# Shaping a minibinder against lumazine synthase

Our starting design is an 82-residue helical minibinder that lays its first and third helices against 6,7-dimethyl-8-ribityllumazine synthase from an unclassified Candidatus Peregrinibacteria bacterium. Every structure here is a computer model, and every binding effect is predicted from such models rather than measured.

Target sequence: MRIALIVSKFNPEITQRLLNGAYKGLQQHGLSESDYDTFIVPGAFDIPAVAQKLSQSKKYAGLITLGAVIRGETDHYRTVCDGVTYGIQKVSIENVTPILFGVLMCDTMDQARARSEDDESNKGFECAQGLFELLPYFNS

Starting binder: QNEEEEREYDYEFYESIAEHAWRKIKRLKAKGYDSPEFKELYDLFKEFREALENRDLEDENFFIEADELLFKLVQLANEVSR

The binder's Phe13, Ile17, Leu70 and Val74 gather around target Ile40. Along the first helix, the binder's Ser16 and His20 hydrogen-bond to target Asn20, and its Lys24 pairs with target Asp37. On the third helix, the binder's Asp67 forms a salt bridge with target Lys9, and its Asn78 bonds to the backbone of target Thr38.

Each variant is built on the best design so far, the incumbent, and compared with it. Its mutations are dropped unless it takes over that role. Residues belong to the binder unless marked as the target's.

## 1. Positions 20, 50 and 81

Is binding preserved, improved or reduced with asparagine in place of His20, threonine in place of Glu50 and alanine in place of Ser81?

Prediction: Greatly reduced. Asn20 still rests on target Tyr23 but lacks histidine's hydrogen bond to target Asn20. Ala81, having no hydroxyl, gives up serine's bonds to target Arg2 and Asp37. Position 50 makes no lasting contact either way. The lost bonds may explain the drop.

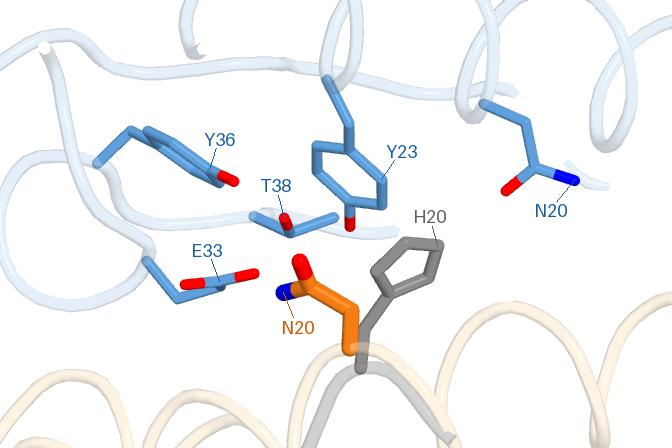
Asparagine in place of His20 near target Asn20 and Tyr23, with the old side chain gray, the new one orange and target residues blue. Each close-up shows one of several predicted models, with close polar atoms joined by dashes; the text follows the consensus of the predictions, so the two can differ.

## 2. Positions 23 and 67

Would lysine in place of Arg23 and tyrosine in place of Asp67 hurt how this binder sticks?

Prediction: Yes, badly. The model finds no reliable placement for this variant. Arg23 lay against target Glu33, and lysine keeps its charge. Uncharged tyrosine cannot reproduce the salt bridge to target Lys9, making it the likelier culprit.

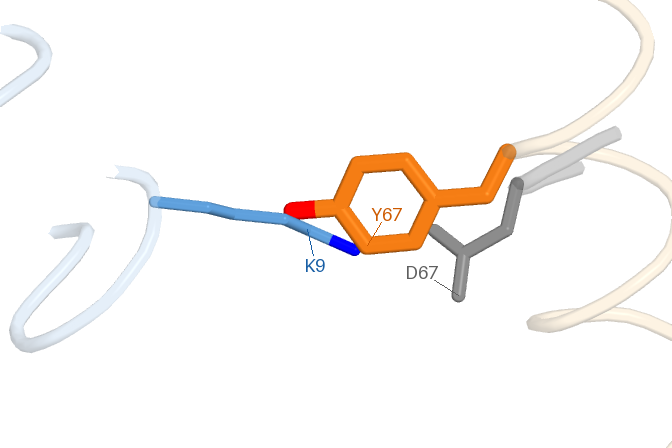
Tyrosine in place of Asp67 beside target Lys9, overlaid on the earlier pose.

## 3. Positions 67 and 81

Say we engineer in glutamate in place of Asp67 and threonine in place of Ser81. Gain, loss or no real change?

Prediction: A large loss. Glu67 keeps the salt bridge to target Lys9. Thr81 still bonds to target Arg2, but the backbone bond to it and the bond to target Asp37 disappear. Even conservative changes in length or branching can disturb polar geometry.

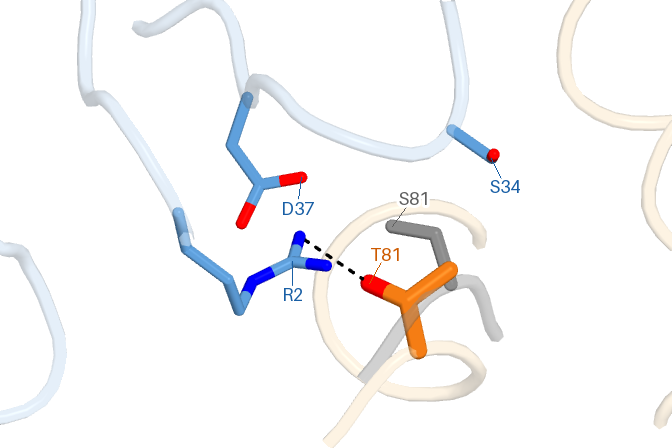
Threonine in place of Ser81 near target Arg2 and Asp37.

## 4. Positions 16, 27 and 78

Is binding preserved, improved or reduced with valine in place of Ser16, lysine in place of Arg27 and tyrosine in place of Asn78?

Prediction: Sharply reduced. No dependable pose emerges. Ser16 bonded to target Asn20, Arg27 touched target Ser32, and Asn78 held the backbone of target Thr38. A bulky ring may fit poorly where that small amide sat.

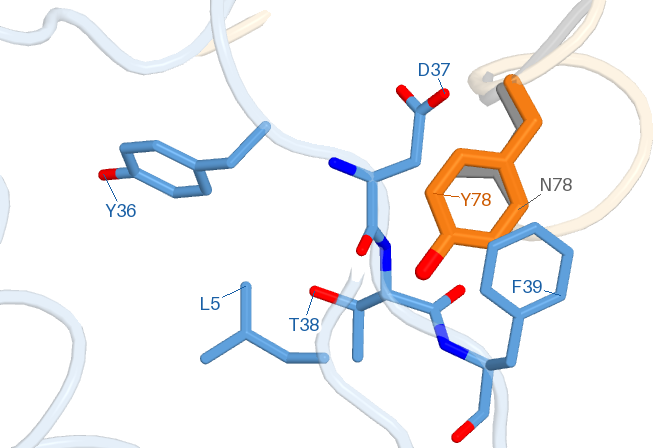
Tyrosine in place of Asn78 near target Asp37 and Thr38, overlaid on the earlier pose.

## 5. Positions 23, 24 and 81

Would glycine in place of Arg23, leucine in place of Lys24 and alanine in place of Ser81 hurt binding?

Prediction: Yes, severely. The binder's placement becomes uncertain. Two positive charges vanish beside target Glu33 and Asp37, and leucine cannot supply lysine's bond to the backbone of target Tyr36. Glycine may also loosen the helix.

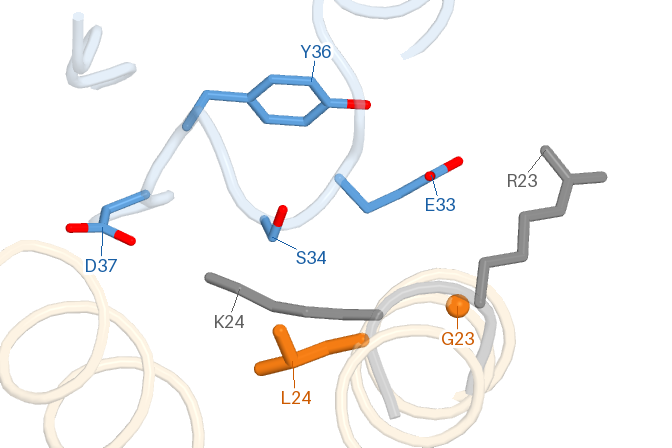
Leucine in place of Lys24 and glycine in place of Arg23 near target Glu33 and Asp37, overlaid on the earlier pose.

## 6. Positions 24, 74 and 78

Suppose we put arginine in place of Lys24, threonine in place of Val74 and arginine in place of Asn78. Gain, loss or no real change?

Prediction: A heavy loss. The model cannot settle on a pose. Arg24 preserves charge but changes shape, Thr74 brings a hydroxyl to a greasy contact with target Ile40, and Arg78 is much longer than the amide it replaces. Any could contribute.

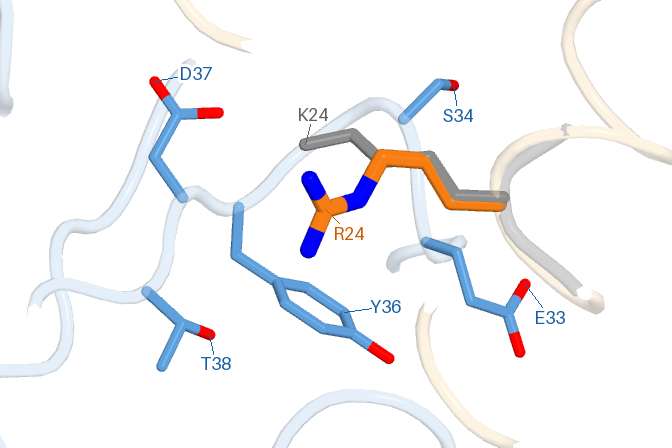
Arginine in place of Lys24 near target Glu33, Tyr36 and Asp37, overlaid on the earlier pose.

## 7. Positions 9, 20 and 24

Is binding preserved, improved or reduced with arginine in place of Tyr9, valine in place of His20 and histidine in place of Lys24?

Prediction: Much reduced. No trustworthy arrangement appears. Tyr9 had leaned on target Glu13. Valine's side chain cannot hydrogen-bond as His20 did, and a shorter, mostly neutral histidine probably substitutes poorly for lysine beside the target's acids.

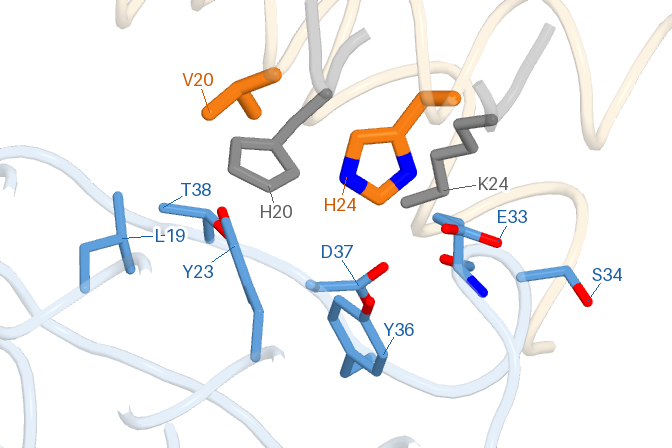
Valine in place of His20 and histidine in place of Lys24 near target Tyr23 and Asp37, overlaid on the earlier pose.

## 8. Positions 9, 20 and 71

Would glycine in place of Tyr9, asparagine in place of His20 and glutamine in place of Phe71 hurt binding?

Prediction: No, it should help a great deal. Gln71 bonds to the backbone of target Ile40, where phenylalanine made no lasting contact. Asn20 stays on target Tyr23 and now bonds to target Tyr36, while Gly9 only grazes target Pro12 and Glu13.

Elsewhere, Asp10 gains a salt bridge to target Lys9, and Ser16 and Glu12 engage target Gln16. Lys24 loses its links to target Tyr36 and Asp37, and Lys31 its bond to target Ser34. Removing the ring at position 9 may let the helix reseat. Asn20 also appeared in variant 1, so credit belongs to the combination, which becomes the incumbent.

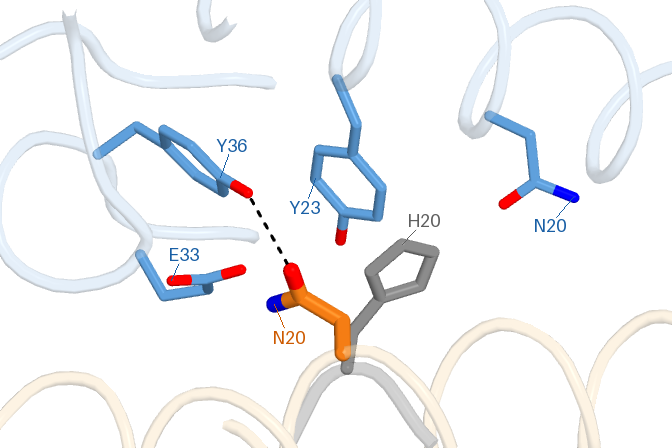
Asparagine in place of His20 near target Tyr23 and Tyr36.

## 9. Positions 14, 20 and 67

Say we introduce phenylalanine in place of Tyr14, aspartate in place of Asn20 and glutamate in place of Asp67. Gain, loss or no real change?

Prediction: A large loss. The pose is no longer well defined. Tyr14 and Asp67 both met target Lys9. Aspartate at position 20 removes the amide's hydrogen-bond donor and puts negative charge near target Glu33, which may be unwelcome.

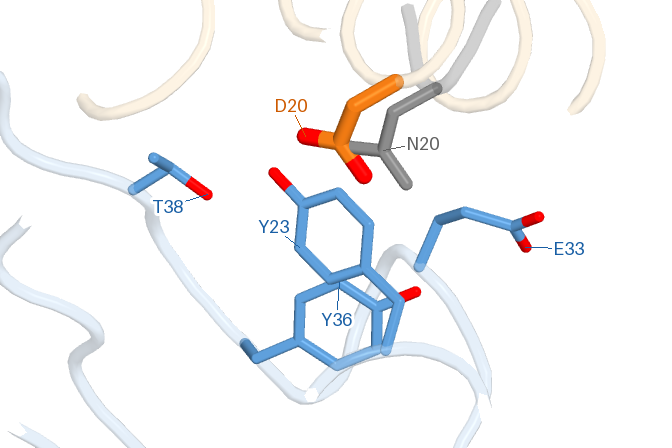
Aspartate in place of Asn20 near target Tyr23, Glu33 and Tyr36.

## 10. Positions 9 and 10

Is binding preserved, improved or reduced with alanine in place of Gly9 and glycine in place of Asp10?

Prediction: Strongly reduced. Ala9 touches target Glu13, but Gly10 merely brushes target Pro12. The salt bridge from position 10 to target Lys9 goes, as do contacts from Glu12 and Tyr14. New bonds from Lys24 and Ser81 apparently cannot compensate for a poorer fit here.

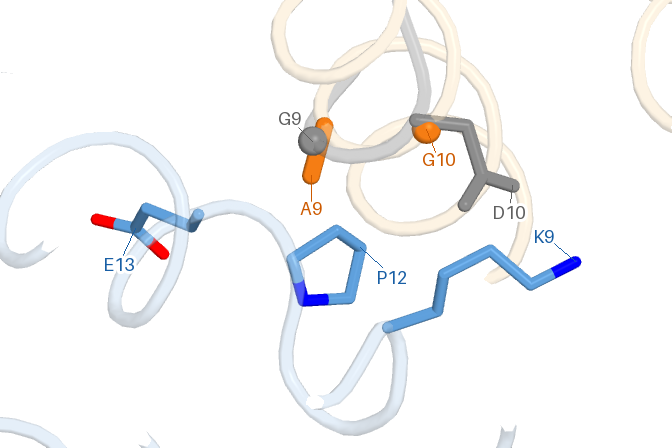
Alanine in place of Gly9 and glycine in place of Asp10 near target Lys9, Pro12 and Glu13.

## 11. Positions 13, 67 and 78

Would valine in place of Phe13, glutamine in place of Asp67 and glutamate in place of Asn78 hurt binding?

Prediction: Yes, considerably. The model cannot place the binder reliably. Phe13 filled the space among target Val7, Lys9, Pro12, Gln16 and Ile40, which valine is probably too small to span. Gln67 forfeits a salt bridge, and Glu78 brings like charge toward target Asp37.

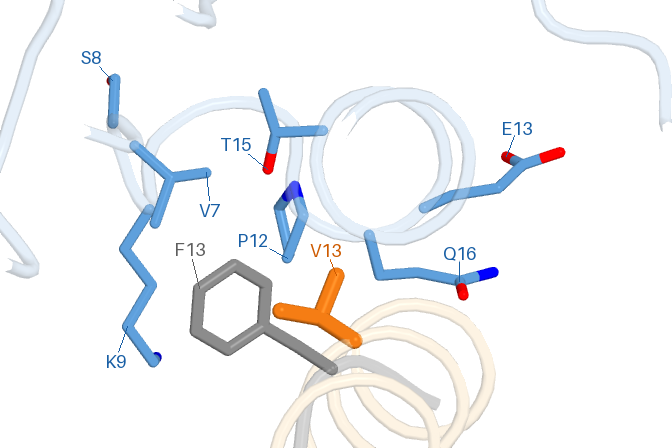
Valine in place of Phe13 near target Val7, Pro12 and Gln16, overlaid on the earlier pose.

## 12. Positions 10, 24 and 82

Suppose we use serine in place of Asp10, glutamine in place of Lys24 and histidine in place of Arg82. Gain, loss or no real change?

Prediction: A steep loss. No convincing pose remains. The original residues met target Lys9, Glu33 and Asp37 respectively, each with a complementary charge. Removing all that charge together may be too much.

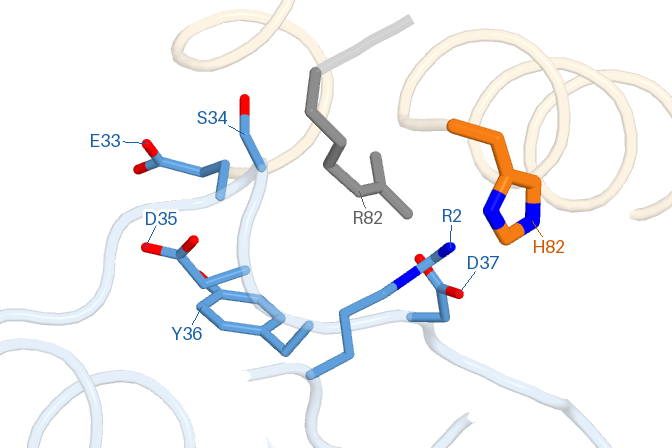
Histidine in place of Arg82 near target Arg2 and Asp37, overlaid on the earlier pose.

## 13. Positions 12, 24 and 27

Is binding preserved, improved or reduced with aspartate in place of Glu12, glutamate in place of Lys24 and tyrosine in place of Arg27?

Prediction: Greatly reduced. The binding arrangement is left unresolved. Target Glu33 would lose its salt bridge with Arg27 and face an acid at position 24, a likely repulsion. The shorter Asp12 may also struggle to reach target Gln16.

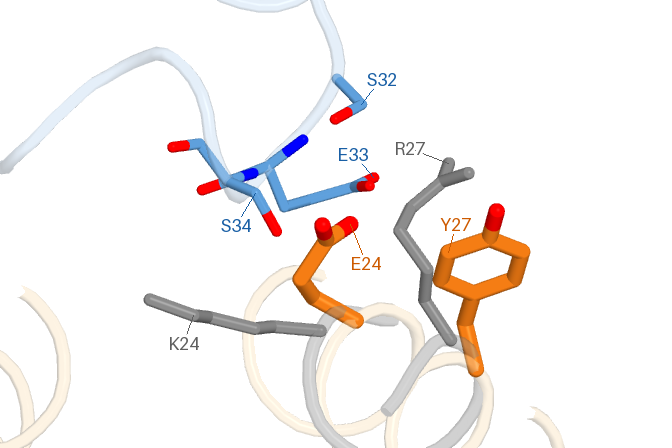
Glutamate in place of Lys24 and tyrosine in place of Arg27 near target Ser32 and Glu33, overlaid on the earlier pose.

## 14. Positions 53 and 81

Would aspartate in place of Glu53 and alanine in place of Ser81 hurt binding?

Prediction: No, it should actually help. Neither position holds the target before or after, so contacts do not explain the gain. Unlike in variant 1, Ser81 has no bonds to the target left to lose. This variant becomes the incumbent.

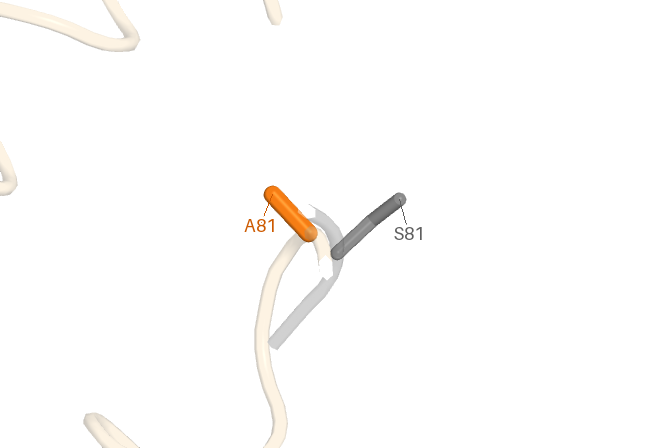
Alanine in place of Ser81, with no target residue near enough to draw.

## 15. Positions 23 and 78

Say we engineer in asparagine in place of Arg23 and glutamine in place of Asn78. Gain, loss or no real change?

Prediction: A large loss. Asn23 touches target Glu33 but cannot keep arginine's salt bridge. Gln78 leaves target Asp37 and the Thr38 backbone for target Lys59, and the binder's Asn20 loses its bond to target Tyr36. Lys24 picks up that residue's backbone, apparently too little to compensate.

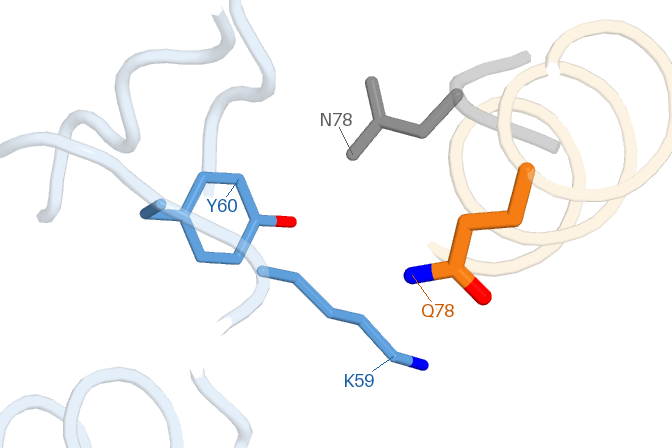
Glutamine in place of Asn78 near target Lys59 and Tyr60, with the old binder overlaid on the new pose.

## 16. Positions 16, 27 and 82

Is binding preserved, improved or reduced with valine in place of Ser16, lysine in place of Arg27 and asparagine in place of Arg82?

Prediction: Preserved. Val16 trades hydrogen bonds for packing against target Gln16, Leu19, Asn20 and Tyr23. Lys27 keeps the salt bridge to target Glu33. Asn82 bonds to target Lys59, shedding both a bridge to target Asp37 and nearby like charges. These trades may cancel, and the incumbent stays. Since Val16 and Lys27 are tolerated here, suspicion for variant 4 falls on Tyr78.

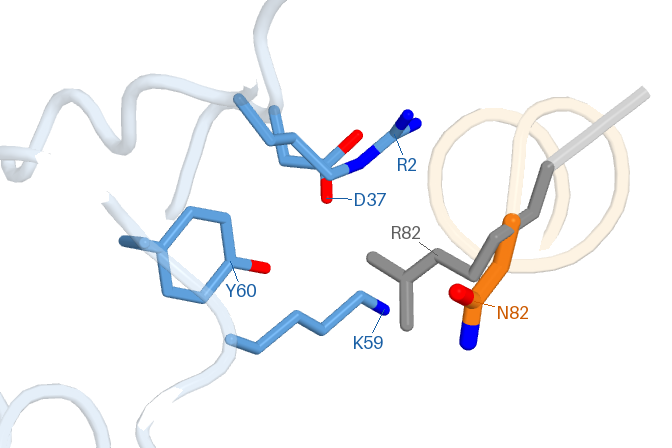
Asparagine in place of Arg82 near target Arg2, Asp37 and Lys59.

## 17. Positions 9, 12 and 78

Would histidine in place of Gly9, glutamine in place of Glu12 and serine in place of Asn78 hurt binding?

Prediction: Yes, it should hurt. His9 meets target Glu13, but Gln12 scarcely reaches target Gln16. Ser78 finds other contacts, including target Phe39, yet drops the bond to the Thr38 backbone. Asp10 and Arg23 lose salt bridges while Lys24 regains one, apparently an unfavorable exchange.

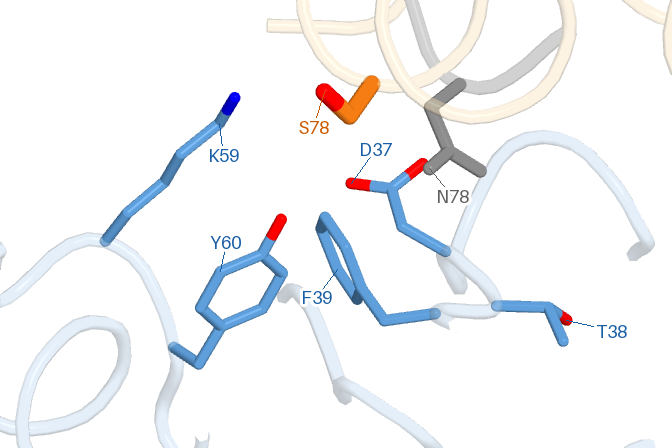
Serine in place of Asn78 near target Asp37, Thr38 and Phe39.

## 18. Positions 6, 10 and 16

Suppose we put tyrosine in place of Glu6, glutamine in place of Asp10 and valine in place of Ser16. Gain, loss or no real change?

Prediction: A gain. Tyr6 lies against target Phe10 and Pro12, where glutamate had no lasting contact. Gln10 exchanges the bridge to target Lys9 for contact with target Pro12, and Val16 again trades hydrogen bonds for packing around target Leu19 and Tyr23. Gln1 now reaches target Glu13 and Met109. Broader nonpolar coverage plausibly outweighs the lost polar bonds, though no mutation is isolated. All three enter the new incumbent.

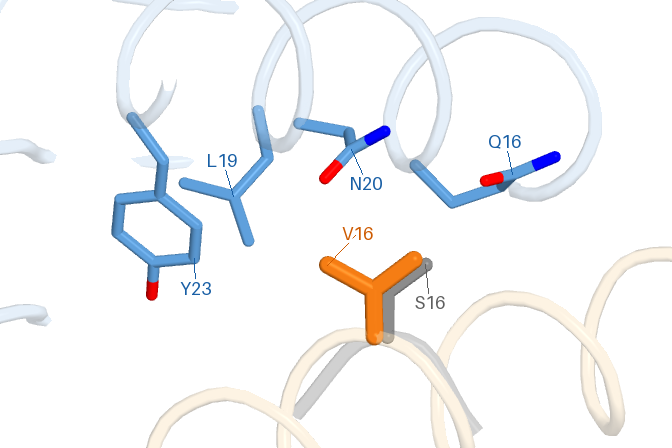
Valine in place of Ser16 among target Gln16, Leu19, Asn20 and Tyr23.

## 19. Positions 24 and 78

Is binding preserved, improved or reduced with histidine in place of Lys24 and lysine in place of Asn78?

Prediction: Sharply reduced. The model loses any reliable placement. Lys24 lay along target Glu33 and Ser34, and Asn78 bonded to the backbone of target Thr38. Neither replacement matches the original's reach, a plausible cause.

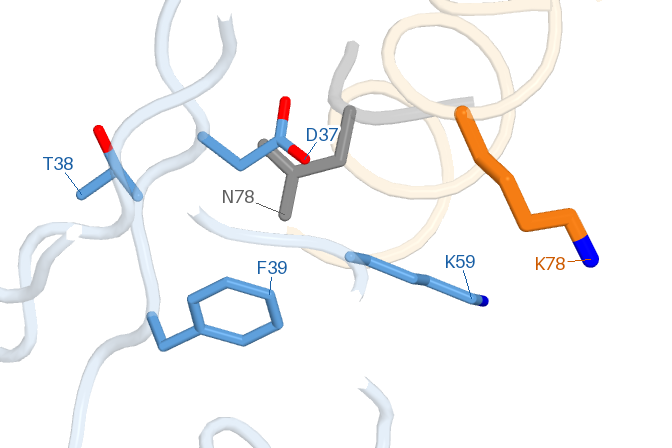
Lysine in place of Asn78 near target Asp37, Thr38 and Lys59, overlaid on the earlier pose.

## What this target wants

The best design is variant 18, which also carries the mutations of variants 8 and 14. It has a confidently modelled interface and is predicted to bind far better than the start.

Final binder: QNEEEYREGQYEFYEVIAENAWRKIKRLKAKGYDSPEFKELYDLFKEFREALDNRDLEDENFFIEADELLQKLVQLANEVAR

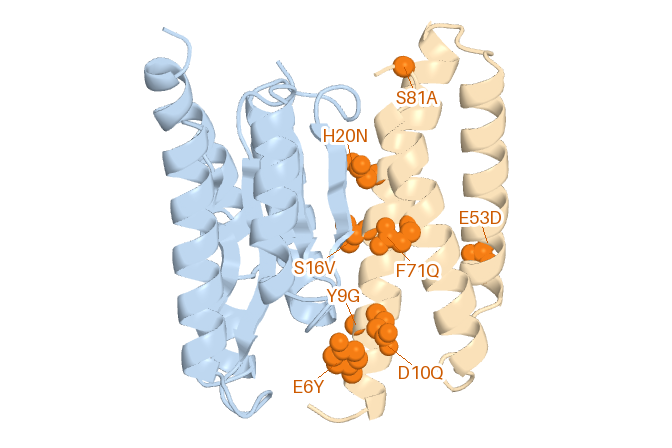
The final complex, with the target pale blue, the binder pale orange and side chains that differ from the start as orange spheres.

The predictions favor a nonpolar center, with Phe13, Ile17, Leu70 and Val74 around target Ile40. They favor extending it with an aromatic ring at position 6, against target Phe10 and Pro12, and valine at 16, beside target Leu19 and Tyr23. Position 9 fares best as glycine, and position 10 can give up its charge when glutamine packs on target Pro12.

Around that center, the models favor amides of suitable length: Asn20 for target Tyr36, Gln71 for the backbone of target Ile40, and Asn78 for the backbone of target Thr38. They also favor positive side chains at 23, 24 and 27 around target Glu33, and aspartate at 67 opposite target Lys9.

The predictions argue against shrinking Phe13, placing acids near target Glu33 or Asp37, and replacing Lys24, Asp67 or Asn78. Every variant that altered one of those last three fared worse, even with conservative substitutions. Because mutations always came in groups, these preferences remain inferences from combinations.